Side-chain edits in a minibinder against a bacterial DUF86 domain-containing protein

The target is a bacterial DUF86 domain-containing protein: MSENSFLAKIDFILEMIENIELIVNRHKGIVETLEDIEGQMAVLMAISQIGETLKKLDDTLIEEYDLKEDKEGAYYTRNYIVHDYEGVDLGFIENILREYLPNLKNKILKIKSDF

The starting binder has 81 residues: MMTKKEEYQAAYRELQEIKRRSVPAAGAALARFIDEEGLPPEPADALRRIAEELSRGTGSALLLFVYAALMAAANEEEDDD

Backbone model:
């Protein structure tokens, strides 16, 4: 039961990452996406959902797959976005998309391959 | 007079500058900042783990989460008041 719940959350996180990639590709770049209010809102929502979902992952599996920092960091990022939505630092969001998200995706895909 | 949020944003920019020269130095600077600032326990614990990773010269991308954790801590202090 908890293993199936974990995989469902992992699949949801992957879906949100892939949705971000689709949105960014449709706008022809990260900067272009964040400059468009519709793209910006969609990306911020997806990042927030990733953070909430990471928080809900089972702690045993978090430790097994070395996701503790991901869980904490992504949840703090979600909290920042929700509280400061009107003043969100888009340069920070760009760096999340460019530098962090690919690393998270690789971890998620590796986890999926084990199941 | 700087707000807590502005103070933390300035601290983060300083950490980024240090990281450009040396990732381990940024980790040490973060650890000192945590000790001096008196952050709430949960953000402080998360930031210490990040400082440890940086001090080993690893986890360079984790500095991004320092920004988010500091903003969350500043917001929580406002909400608790």

Every structure and outcome here is a computed prediction, not a laboratory measurement.

1. We begin with Lys5→Asn, in the binder's first helix, where the lysine forms a salt bridge with the target's Asp84. This design scores below the start, which remains the incumbent, our best design so far. The variant cannot be placed reliably on the target. A likely reason is that asparagine, shorter and uncharged, cannot replace the ion pair.

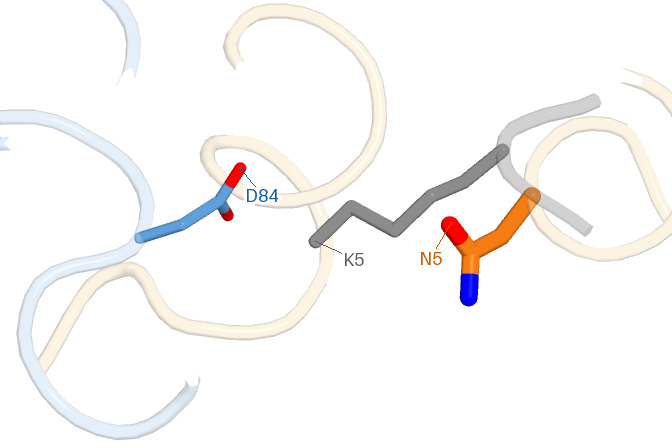
Lys5→Asn is overlaid on the earlier pose, with the old side chain in gray, the new one in orange and the target's Asp84 in blue. Throughout, dashed lines are the polar contacts of just the one model drawn; the text follows the consensus of the predictions, so the two can differ.

2. Next comes Pro43→Phe/Tyr67→Leu. Pro43, in helix 3, only grazes the target's Tyr76, while Tyr67, in helix 4, rests against its Tyr80, Asp89 and Phe92. Predicted binding is weaker, and no dependable arrangement emerges. Leucine may cover that largely aromatic patch poorly, but either edit could be responsible.

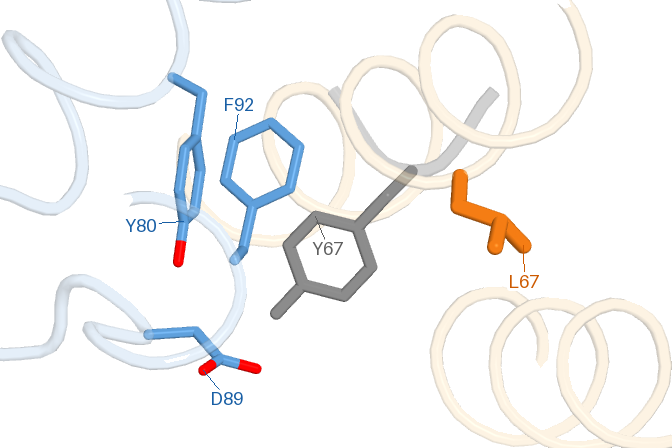
Tyr67→Leu is overlaid on the earlier pose beside the target's Tyr80, Asp89 and Phe92.

3. Phe65→Val/Tyr67→Phe changes two rings on helix 4. Phe65 lies against the target's Gly73 and Tyr100, and Tyr67 against its Tyr80, Asp89 and Phe92. The design scores below the incumbent, and its placement is uncertain. Losing the ring at 65, the hydroxyl at 67 or both could account for this.

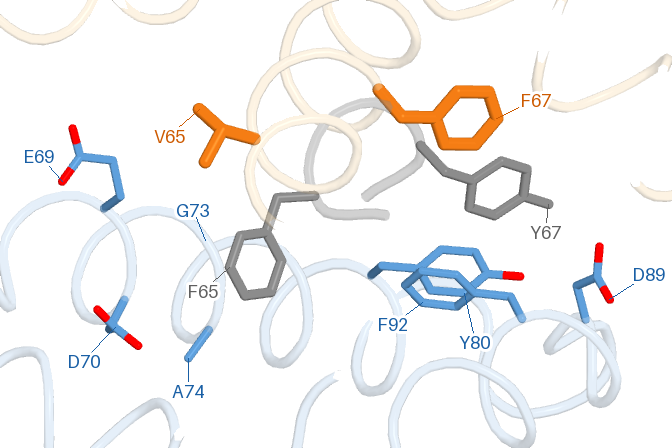
Phe65→Val/Tyr67→Phe is set onto the earlier pose near the target's Gly73, Tyr80, Asp89 and Phe92.

4. Now consider Arg49→Lys/Tyr67→Trp. Arg49, in helix 3, leans on the target's Lys68, and Tyr67 again starts on its patch around the target's Phe92. The modelled interface deteriorates, leaving no trustworthy contacts to inspect. Lysine keeps the charge but offers fewer hydrogen bonds, and tryptophan may be too bulky; we cannot separate the two effects.

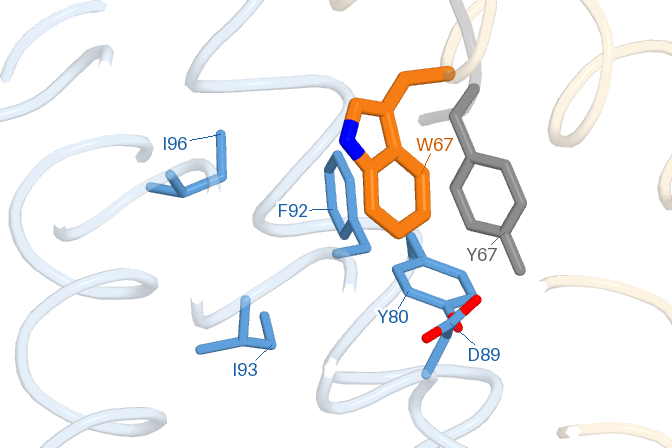
Tyr67→Trp is set onto the earlier pose among the target's Tyr80, Asp89, Phe92, Ile93 and Ile96.

5. Leu64→Val shortens a helix 4 side chain that touches the target's Phe92, Asn95 and Ile96. This design scores far above the start and becomes the incumbent. Valine keeps Asn95 and Ile96 and trades Phe92 for the target's Tyr100. Elsewhere, binder Tyr12 gains a hydrogen bond to Asn95, binder Lys19 a salt bridge to the target's Glu99, and binder Ala61 a contact with Tyr100. The smaller side chain plausibly lets helices 1 and 4 settle better against the target.

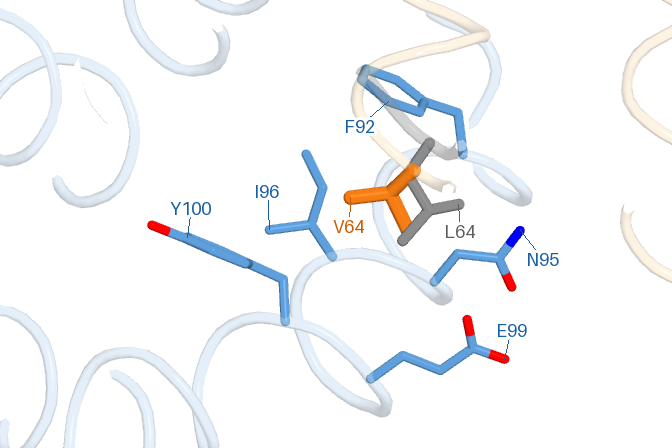
Leu64→Val appears with the target's Phe92, Asn95, Ile96, Glu99 and Tyr100.

6. With Val64 carried forward, we try Gln9→His in helix 1, where glutamine just brushes the target's Asp89. Predicted binding is about the same, so the incumbent stays. Histidine is equally peripheral, which probably explains the indifference. Binder Ala68 picks up the target's Phe92, and binder Asp79 hydrogen-bonds to the target's His83, without evident benefit.

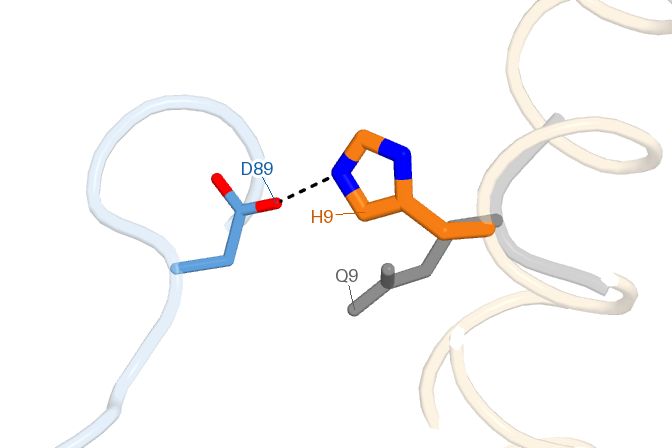
Gln9→His is shown beside the target's Asp89.

7. Glu53→Arg reverses a charge on helix 3, where the glutamate sits near the target's Glu69, also negative. The modelled interface improves, and this design becomes the incumbent. Arginine lies along Glu69 and forms salt bridges with both it and the target's Asp66. Binder Arg49 and Ala68 also gain contact with the target's Lys68 and Phe92, respectively. The likely benefit is that repulsion has become attraction.

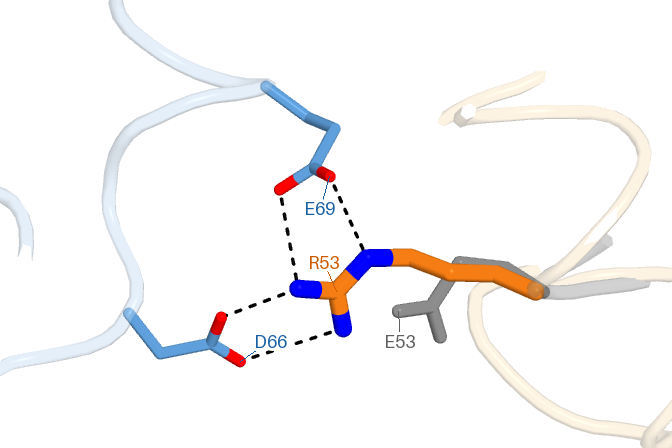
Glu53→Arg is shown with the target's Asp66 and Glu69.

8. Phe65→Ser puts a small polar group where the binder's ring meets the target's Gly73 and Tyr100. Predicted binding is much weaker, with no reliable bound arrangement. Because glycine has no side chain, it leaves room on a helix surface for a partner's ring, and serine probably leaves that space unfilled.

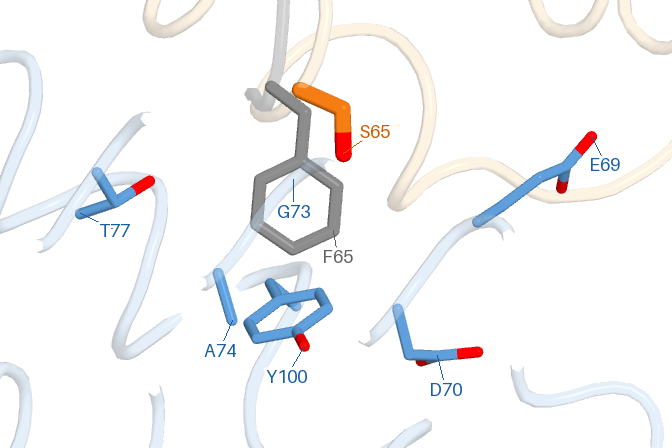
Phe65→Ser appears with target residues including Gly73, Ala74 and Tyr100.

9. Ala61→His enlarges a helix 4 residue that touches the target's Tyr100 and Asn103. The design scores above the incumbent and replaces it. Histidine keeps both contacts and adds a hydrogen bond to Asn103. Binder Gln16 also gains a hydrogen bond to the target's Glu99, while binder Val64 loses Tyr100. A polar ring seems well suited to a site that offers both an aromatic surface and an amide.

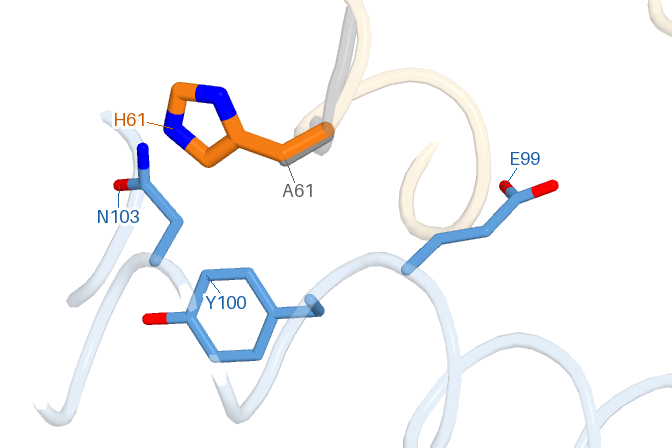
Ala61→His is shown with the target's Glu99, Tyr100 and Asn103.

10. The incumbent now carries Val64, Arg53 and His61, and the edit is Arg49→Trp. Here the arginine sits near the target's positive Lys68 and forms a salt bridge with its Glu72. The modelled interface deteriorates sharply, and the binder's position becomes uncertain. Any relief from repulsion is apparently outweighed by the lost ion pair, the rigid bulk or both.

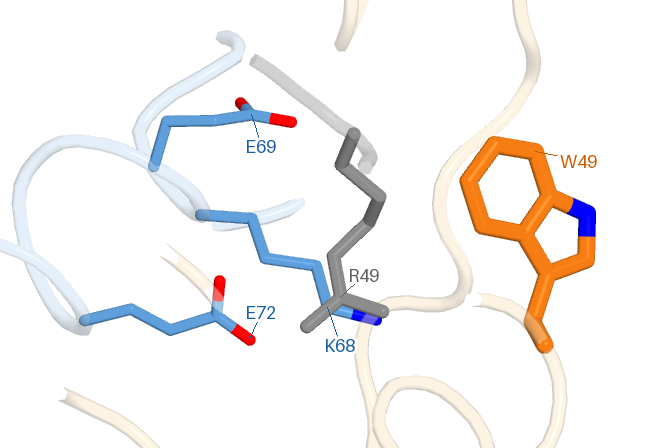
Arg49→Trp is overlaid on the earlier pose by the target's Lys68, Glu69 and Glu72.

11. Arg49→Tyr offers a smaller ring with a hydroxyl at the same spot, beside the target's Lys68 and Glu72. It scores far below the incumbent, again without a credible placement. Together, the two aromatic edits suggest that this charged stretch of the target favors a flexible, positive partner.

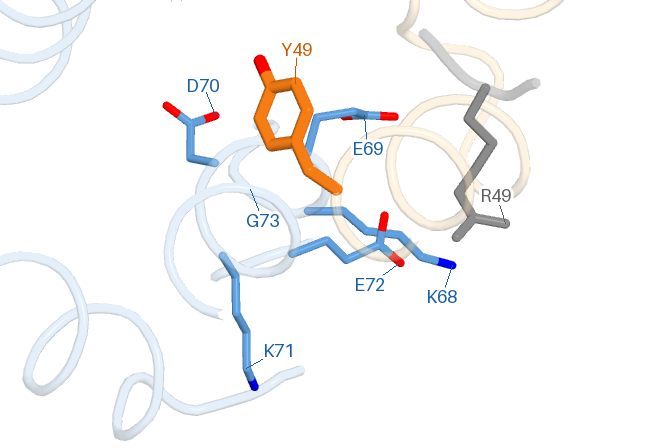
Arg49→Tyr is overlaid on the earlier pose along the target's Lys68 through Gly73.

12. Tyr67→Glu replaces a tyrosine that, in the incumbent, touches the target's Tyr80, Asp89 and Phe92 and hydrogen-bonds to Asp89. Predicted binding is far weaker. Glutamate still meets Phe92 but loses Tyr80 and brings a negative charge near Asp89. Binder Lys5, Tyr12 and Gln16 all lose their polar links to the target, although binder Pro43 and Val64 gain some packing. Repulsion and the missing ring probably disturb the fit as far away as helix 1.

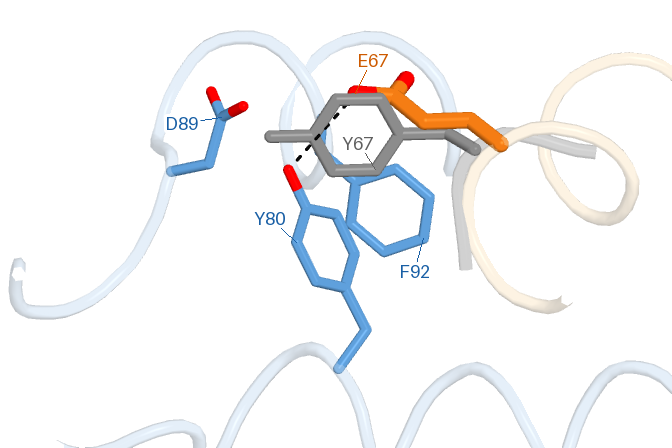
Tyr67→Glu appears with the target's Tyr80, Asp89 and Phe92.

13. Arg53→Asn puts a neutral amide in place of the arginine bridging the target's Asp66 and Glu69. This design scores below the incumbent. Asparagine hardly reaches Glu69, and both salt bridges vanish. So arginine appears to contribute attraction of its own, beyond removing the original glutamate's repulsion.

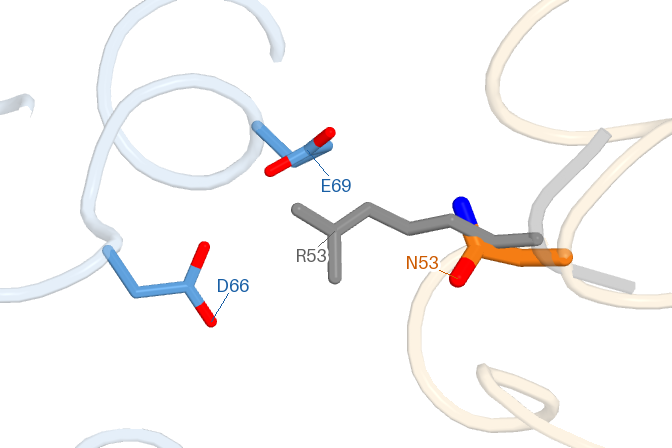
Arg53→Asn is shown beside the target's Asp66 and Glu69.

14. Phe65→Met swaps the ring on the target's Gly73 and Tyr100 for a flexible hydrophobic chain. The modelled interface deteriorates. Methionine touches both residues, and binder Val64 even regains Tyr100, so the contacts alone do not explain the drop. Perhaps a flat, rigid ring fills the space more snugly.

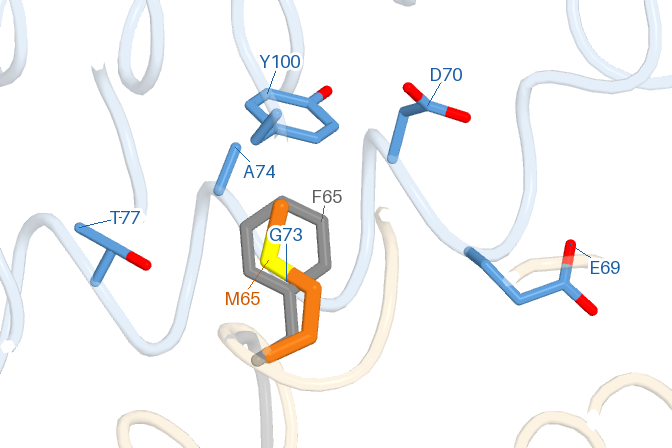
Phe65→Met appears with target residues including Gly73, Thr77 and Tyr100.

15. In Met71→Leu, the edited residue lies further along helix 4, against the target's Tyr80. The design scores far below the incumbent. Leucine still touches Tyr80, and the contacts give no explanation for so large an effect. One possibility is that unbranched methionine fits against the ring in a way that branched leucine cannot.

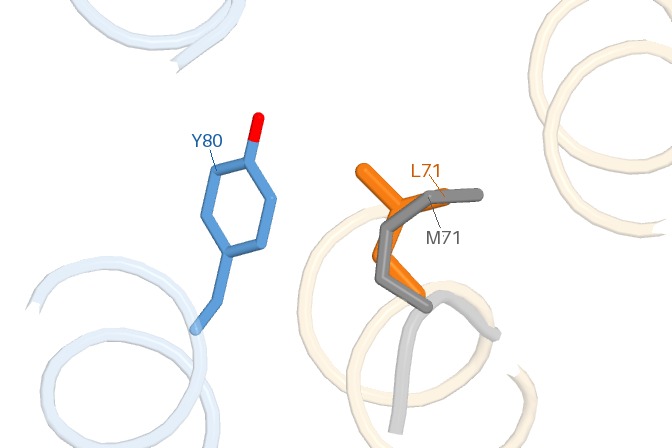
Met71→Leu is shown against the target's Tyr80.

16. Lys19→Arg changes the helix 1 residue that pairs with the target's Glu99. Predicted binding is essentially unchanged, and the incumbent keeps its lysine. Arginine makes the same salt bridge. Binder Pro43 and Val64 gain contact with the target's Tyr76 and Phe92, respectively, while binder Gln16 loses its hydrogen bond. Either positive side chain seems to serve.

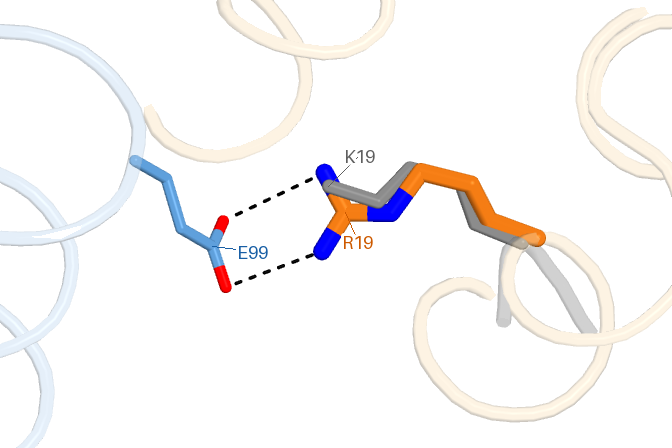
Lys19→Arg is shown with the target's Glu99.

17. Phe65→Tyr adds a hydroxyl to the ring resting on the target's Gly73 and Tyr100. The modelled interface deteriorates greatly. Yet tyrosine keeps both contacts, reaches the target's Asp70 and hydrogen-bonds to Tyr100, so the cause is not obvious. The hydroxyl may crowd the site, or cost more to remove from water than its hydrogen bond repays.

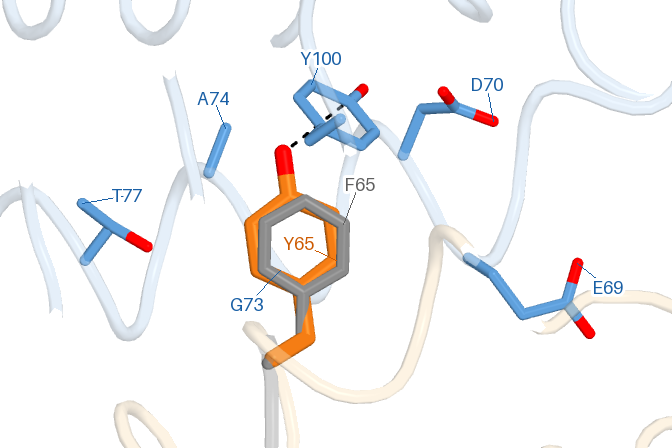
Phe65→Tyr appears with target residues including Asp70, Gly73 and Tyr100.

18. Tyr67→Asn places a small amide where tyrosine spans the target's Tyr80, Asp89 and Phe92. Predicted binding is weaker. Asparagine retains only Phe92, and the hydrogen bond to Asp89 is gone. The drop is milder than with glutamate, consistent with one penalty for losing the tyrosine and another for adding negative charge.

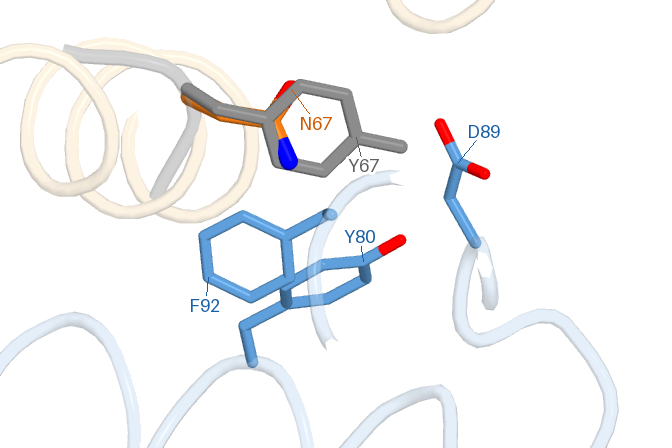
Tyr67→Asn is shown with the target's Tyr80, Asp89 and Phe92.

19. Gln16→Glu/Ala46→Thr edits helices 1 and 3. Gln16 hydrogen-bonds to the target's Glu99, while Ala46 only skims its Glu72 and Tyr76. The design scores above the incumbent, and both edits are kept. Thr46 sits against Glu72 and Tyr76 and hydrogen-bonds to Glu72, whereas Glu16 gives up Glu99 and just grazes the target's Asn95. Binder Arg49 gains a salt bridge with the target's Glu69, and binder Phe65 reaches the target's Ala74. A closer fit along helix 3 is a plausible reason, but neither edit is tested alone, so neither can take the credit.

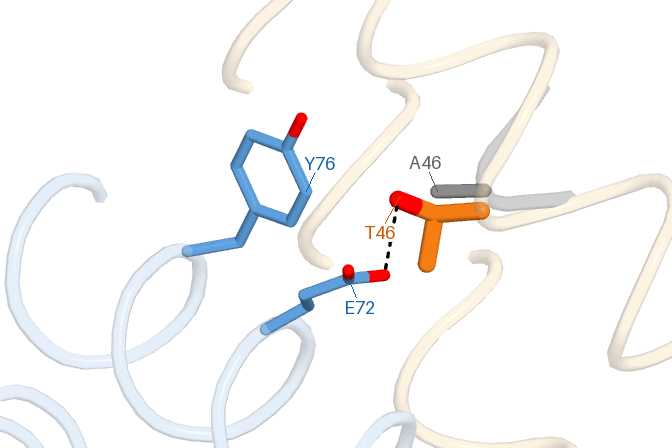
Ala46→Thr appears with the target's Glu72 and Tyr76.

The best design overall carries Gln16→Glu/Ala46→Thr/Glu53→Arg/Ala61→His/Leu64→Val. It scores far above the start, and its interface is predicted with confidence.

Its sequence is: MMTKKEEYQAAYRELEEIKRRSVPAAGAALARFIDEEGLPPEPADTLRRIAERLSRGTGSHLLVFVYAALMAAANEEEDDD

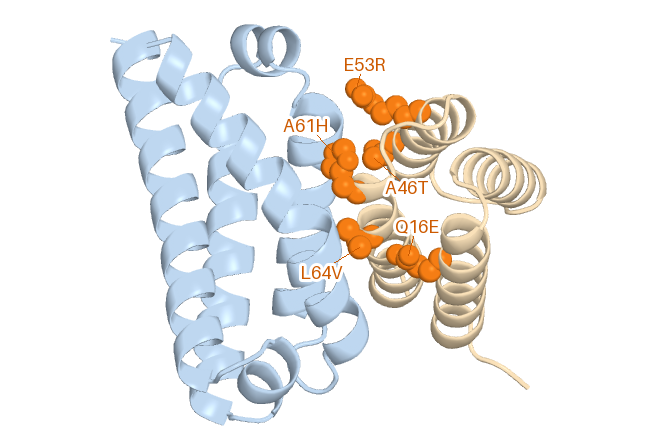
The whole final complex shows the target in pale blue and the binder in pale orange, with side chains that differ from the start as orange spheres.

So what does this target want from a binder? The predictions favor a closely fitted, largely hydrophobic face on helix 4. That means compact valine at 64 against the target's Asn95 and Ile96, phenylalanine at 65 over its Gly73 and Tyr100, tyrosine at 67 across its Tyr80, Asp89 and Phe92, and methionine at 71 on its Tyr80. At 61, they favor histidine, which can both pack and hydrogen-bond to the target's Asn103.

Around that face, they favor positive side chains opposite the target's acids: binder Lys5 for Asp84, lysine or arginine at 19 for Glu99, Arg49 for Glu69 and Glu72, and Arg53 for Asp66 and Glu69. Threonine at 46 fits beside the target's Glu72 and Tyr76, though it is supported only in combination with binder Glu16.

The predictions argue against acids at binder positions 53 and 67, short neutral amides at 5, 53 and 67, and aromatic rings at 49. They also discourage serine or methionine at 65, and even the seemingly mild choices of tyrosine at 65 or leucine at 71, where touching the same target residues is not enough to preserve predicted binding.